# Substitutions in a minibinder against Transportin 2

The target is Transportin 2 from Percomorphaceae, possibly a single domain of it.

Target sequence: MEWQPDEQGLQQVLQLLKDSQSPNTVTQRAVQQKLEQLNQFPDFNNYLIFVLTRLKTEDEPTRSLSGLILKNNVKAHYQNFPPTVADFIKQECLNNIGDPSPLIRATIGELVFCCCSASYERSLLSN

Starting binder sequence: GLRRKKMEIEELDEKVYEAMRNLVGKIILFLEMVEEGKKKGENTEESKKKGEEAFEEIKKEFKKTMKLVEKLLKEEEEFEEEEEEEEEEEEEED

The two are predicted to dock like this:
Amino acid sequence: MEWQPDEQGLQQVLQLLKDSQSPNTVTQRAVQQKLEQLNQFPDFNNYLIFVLTRLKTEDEPTRSLSGLILKNNVKAHYQNFPPTVADFIKQECLNNIGDPSPLIRATIGELVFCCCSASYERSLLSN
Amino acid sequence: GLRRKKMEIEELDEKVYEAMRNLVGKIILFLEMVEEGKKKGENTEESKKKGEEAFEEIKKEFKKTMKLVEKLLKEEEEFEEEEEEEEEEEEEED
């Protein structure tokens, strides 16, 4: 509700997610480079959670992949997430754990646990 | 039959949903506890041990829940394959 996607940004993220499912090796390498670029933008993770939880008309493999990429970003970069981004992810997971798709529910569950693990590790570093 | 298997899958789905809902609730409470402890600056040996025990319990519950999720997803995939095979056999019989 506080954050809303830009349509052009959303289409770029959706295209990336579709390309990620391609078996083509050249496409996969381009996807990896684009992911590294997009991970530098704080709003990228907001787009990822939005696709997972809000785009109910999008196909389940694309939605699940969005959540899996976000899970990897949490593992790698959670300590750098702004509190507003972390809170948005947490709230979206809580609000959408009842998704009719078992695949989406499973993806949300893995993401929430990953946030839990990352938050716990962050607390240990802070003392 | 297929009807019995579908009912069993729906029962497993309910069980998985309840387990996942409980797990997520515990994770949210744990995250709130961590945030509150950070604000108060709690850094005692007791609070560290308590946090470690809570996290390990969540980790065990997560693994158990995800095994149920994995079972559900596999059974749904197998059910869809059996349903498709029966439809193909019916078409061959005329």

All structures and effects described here come from computational predictions of the binding interface, not from measurements.

1. Consider I27L, which is predicted to leave binding about the same as in the parent, the best design so far. In the binder's first helix, I27 rests against target V112, F113 and C116, whereas leucine reaches only F113 and C116. Nearby binder residues gain some contacts and lose others, so this exchange of similar hydrophobic side chains seems merely to redistribute the packing. The parent stays.

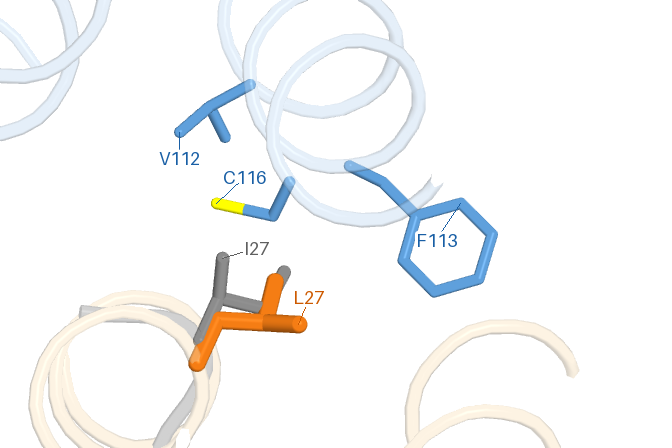
I27L beside target V112, F113 and C116, with the old side chain in gray, the new one in orange and target residues in blue. Each close-up shows one of several predicted models, with close polar atoms joined by dashes; some don't hold up in repeat predictions, and the text doesn't count them.

2. Carrying L73E, the binder is predicted to bind far worse than the parent. L73, in the second helix, covers target P102 and L103, and with glutamate there the binder can no longer be placed reliably. A charge is probably costly against this nonpolar patch. Leucine is kept.

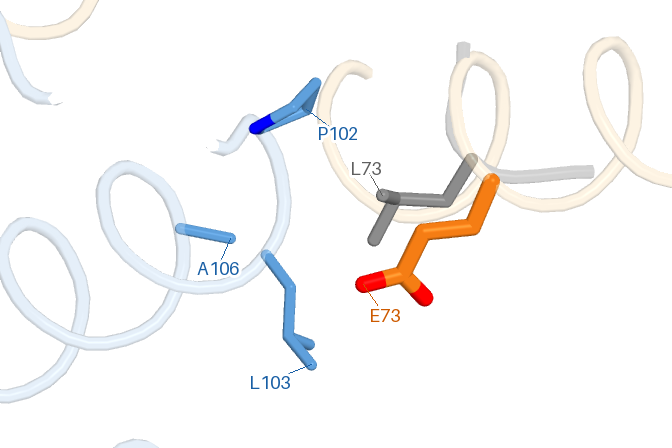
L73E overlaid on the parent's pose, near target P102, L103 and A106.

3. For predicted binding, V34L is a large gain. Valine in the first helix only grazes target S119 and S123, while the longer leucine settles against S119 and Y120. Elsewhere, binder V24 picks up target L94 and binder I27 loses F113. The extra reach likely fills space that valine leaves open. This design becomes the parent.

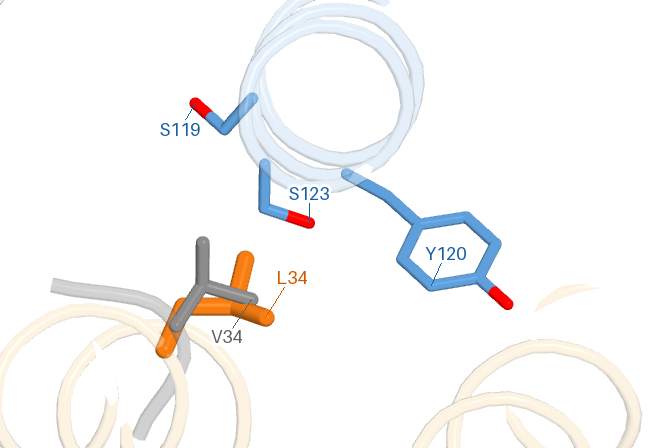
V34L with target S119, Y120 and S123.

4. Consider M20T, L34P, F55M and F62V, which together are predicted to weaken binding greatly. In the parent, M20 meets target I97, R105 and G109, L34 meets S119 and Y120, F55 spans F113, C116, S117 and Y120, and F62 meets E110 and F113. The new design has no dependable binding pose. Smaller side chains and a helix-disrupting proline are all plausible causes, but none can be singled out. All are discarded.

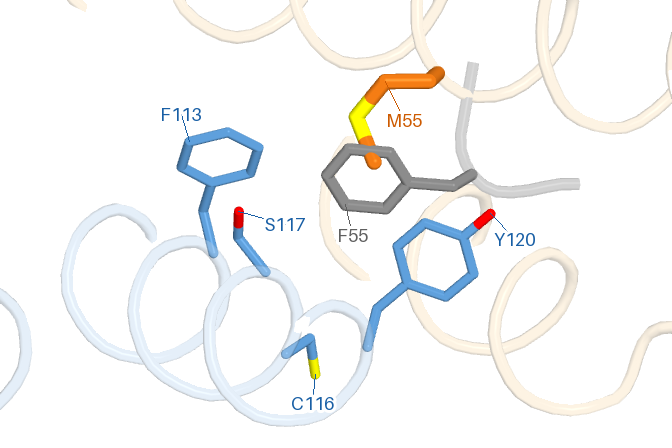
F55M with target F113, C116, S117 and Y120.

5. With Y17L, the binder is expected to bind better than the parent. Tyrosine in the first helix lies against G98 in a target loop, while leucine lies against target R105, whose side chain offers a nonpolar stem beneath its charged tip. Binder E76 also gains target P102, and binder M66 loses A106. Leucine may simply fit this spot better, and it is carried forward.

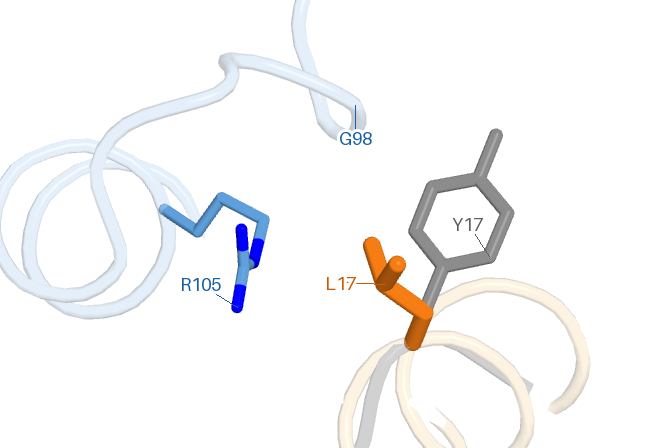
Y17L with target G98 and R105.

6. For modelled binding, E80R is inconsequential. Neither side chain at this second-helix position makes lasting contact with the target, which probably explains why reversing the charge matters so little. The parent is unchanged.

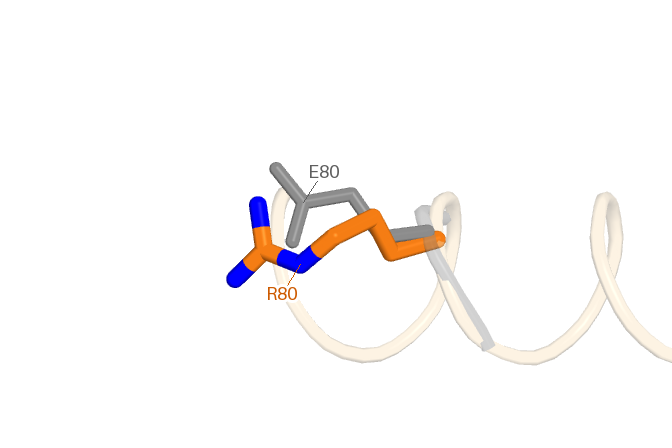
E80R, with no target residue close enough to show.

7. Consider L31E, V69A, L73I and E80R, which together improve predicted binding. Binder L31 only skims target K90, L94 and S119, whereas glutamate forms a salt bridge with K90 and a hydrogen bond to S119. I73 covers target P102 and L103, where this parent's leucine reaches only P102. A69 gives up most of valine's contact with target A106, and R80 stays clear of the target. The new polar bonds and the fit of isoleucine are both plausible contributors, though neither is tested alone. All four substitutions enter the parent.

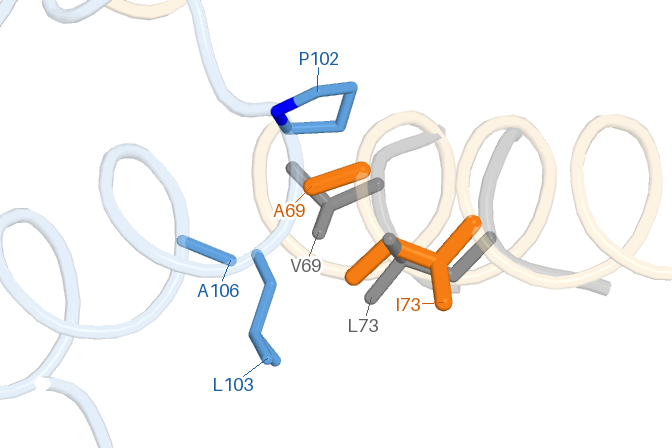
L73I and V69A with target P102, L103 and A106.

8. Carrying M20Q, the binder is predicted to bind worse than the parent. Glutamine keeps methionine's contacts with target I97 and R105 and adds hydrogen bonds to R105, including its backbone, but binder E31 loses its bond to target S119. Added hydrogen bonds need not help: here they may fail to repay the cost of taking a polar amide out of water and setting it beside I97. Methionine stays.

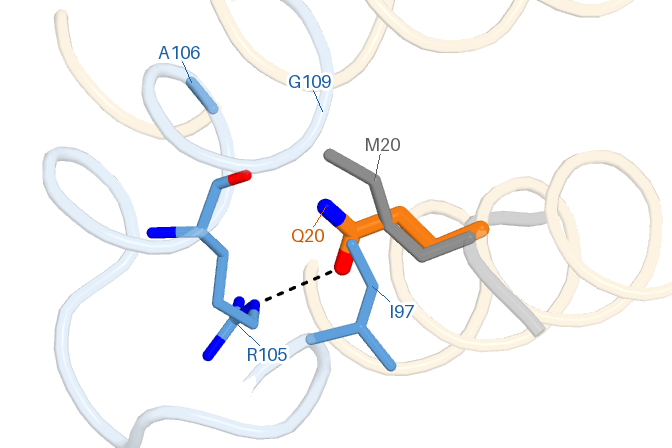
M20Q with target I97, R105, A106 and G109.

9. For predicted binding, F55I is harmful. From the second helix, the phenylalanine ring spreads across target F113, C116, S117 and Y120, while isoleucine retains only Y120. The shorter, branched side chain apparently cannot cover this broad surface, and F55 is retained.

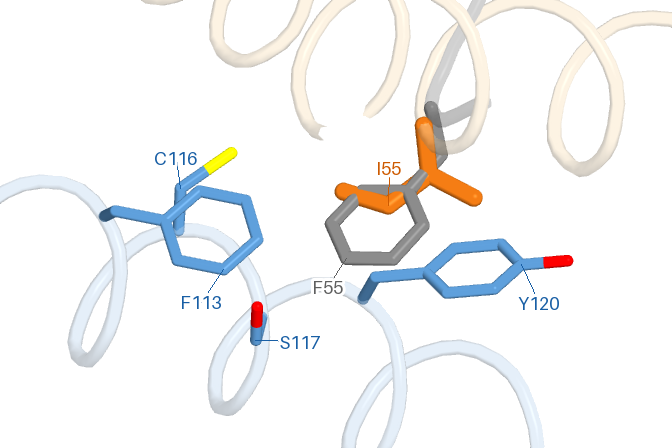
F55I with target F113, C116, S117 and Y120.

10. Consider L34Y, which lowers predicted binding. Leucine in this parent touches target S119, Y120 and S123, but tyrosine holds only S123. Hydrogen bonds from binder E31 to target S119 and from the backbone of binder E52 to target Y120 also disappear. Together with the valine result, this suggests a size window that leucine fills and tyrosine exceeds. Leucine remains.

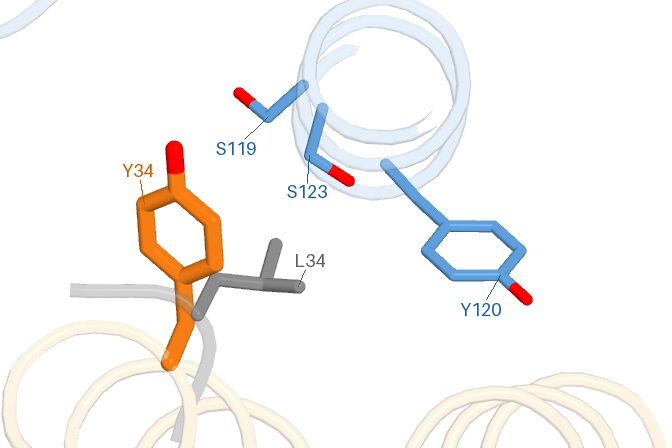
L34Y with target S119, Y120 and S123.

11. Carrying M20L, E31R, G51L and M66Q, the binder is expected to bind much like the parent. L20 preserves the contacts with target I97 and R105, and L51, like glycine, hardly reaches target Y120. Q66 trades packing against target A106 and E110 for a hydrogen bond to E110. R31 gives up the bonds to target K90 and S119 and puts a positive charge near that lysine. Binder I28 also loses target L94, and binder L34 and E52 lose their contacts with Y120. These changes look unfavorable overall, so the contacts do not explain the tie, although hidden effects could offset one another. The parent stands.

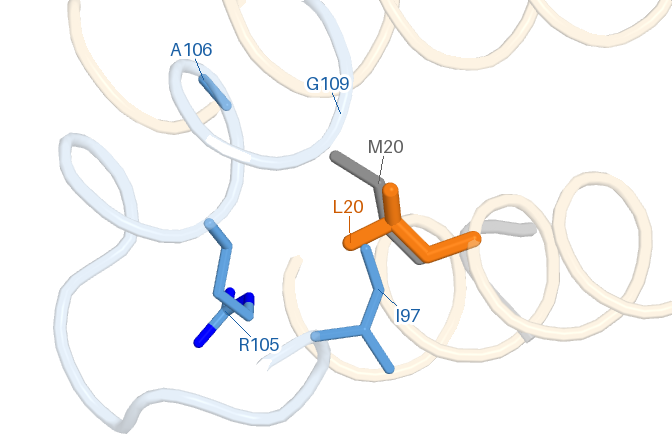
M20L with target I97, R105, A106 and G109.

12. For computed binding, I73Y is detrimental. Isoleucine sits against target P102 and L103, but tyrosine finds no stable contact, and the bond from binder E52's backbone to target Y120 is lost. With glutamate also disfavored here, the patch appears to prefer a compact aliphatic side chain. Isoleucine is kept.

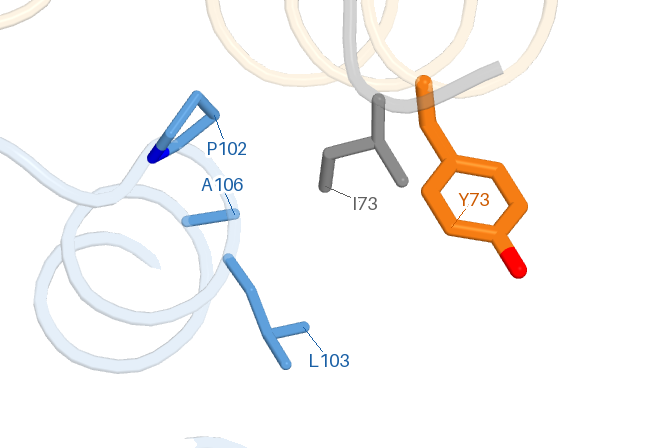
I73Y with target P102, L103 and A106.

13. Consider V24A, which leaves predicted binding about the same. Valine in the first helix touches target L94 and I97, and alanine keeps only I97. Binder I27 takes up contact with L94, perhaps compensating, while binder E52 loses its backbone bond to target Y120. The parent keeps valine.

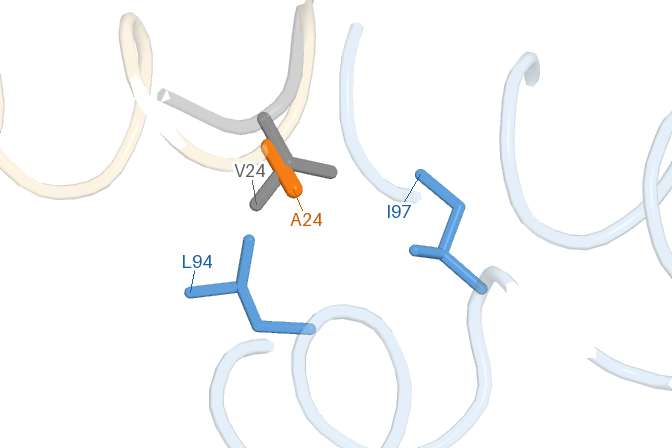
V24A with target L94 and I97.

14. With E88G, the binder is predicted to bind like the parent. Glycine tends to loosen a helix, but this position lies late in the second helix and neither residue engages the target, so any loosening probably matters little. The substitution is not adopted.

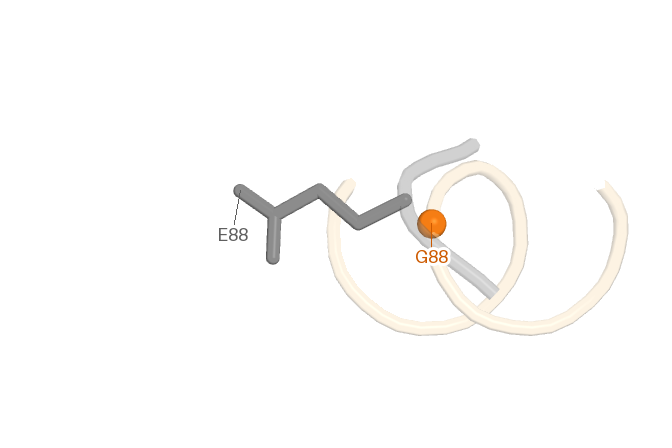
E88G, with no target residue near enough to draw.

15. For predicted binding, E52K makes little difference. The backbone of binder E52 hydrogen-bonds to target Y120, whereas K52 only brushes that tyrosine, and binder L34 loses contact with it too. The bond thus appears dispensable, consistent with its loss in the V24A design. Glutamate stays.

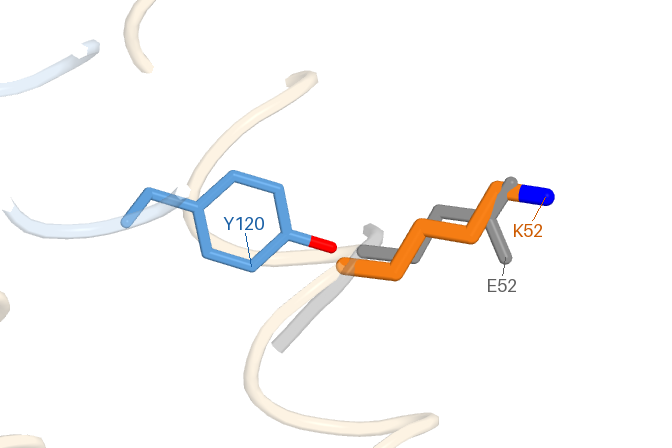
E52K with target Y120.

16. Consider E14K, which has little effect on modelled binding. This first-helix position has no persistent target contact with either side chain, so the reversed charge likely has nothing to act on. The parent is retained.

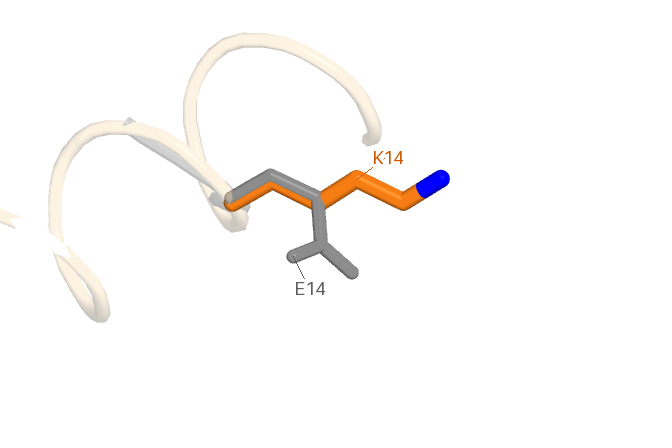
E14K, with no target residue within drawing range.

The best design overall is design 7, which carries Y17L, L31E, V34L, V69A, L73I and E80R. Its interface is modelled with confidence, and it is predicted to bind far better than the starting binder.

Final binder sequence: GLRRKKMEIEELDEKVLEAMRNLVGKIILFEEMLEEGKKKGENTEESKKKGEEAFEEIKKEFKKTMKLAEKLIKEEEEFREEEEEEEEEEEEED

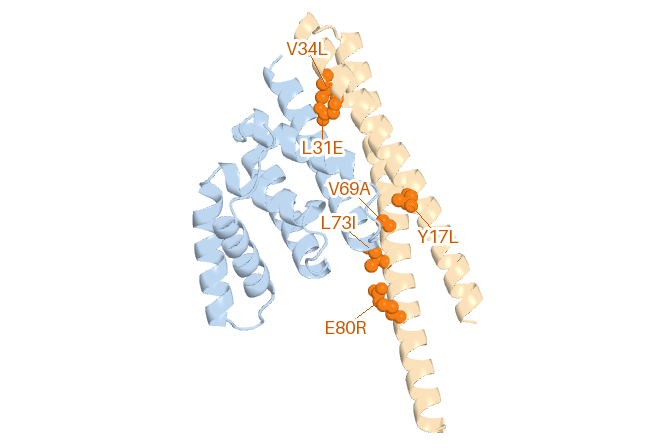
The final complex, with the target in pale blue, the binder in pale orange and side chains that differ from the start as orange spheres.

Against this target, the predictions favor a largely hydrophobic face across both binder helices. Binder F55 needs its broad ring over target F113, C116, S117 and Y120, with I27, F30, I58 and F62 lining the same target helix. Medium-sized aliphatic side chains suit three other sites: leucine at binder position 34 against target S119 and Y120, leucine at 17 against R105, and isoleucine or leucine at 73 against P102 and L103. Binder position 20, beside target I97, favors methionine over glutamine, and leucine may be tolerated.

Salt bridges from binder D13 to target R105 and from binder E31 to target K90 complete the modelled interface, though neither is shown to be essential. The tested substitutions at binder positions 14, 24, 27, 52, 80 and 88 change little. The predictions argue against glutamate at 73, tyrosine at 34 or 73, isoleucine in place of the ring at 55, and trading a nonpolar side chain at 20 for extra hydrogen bonds.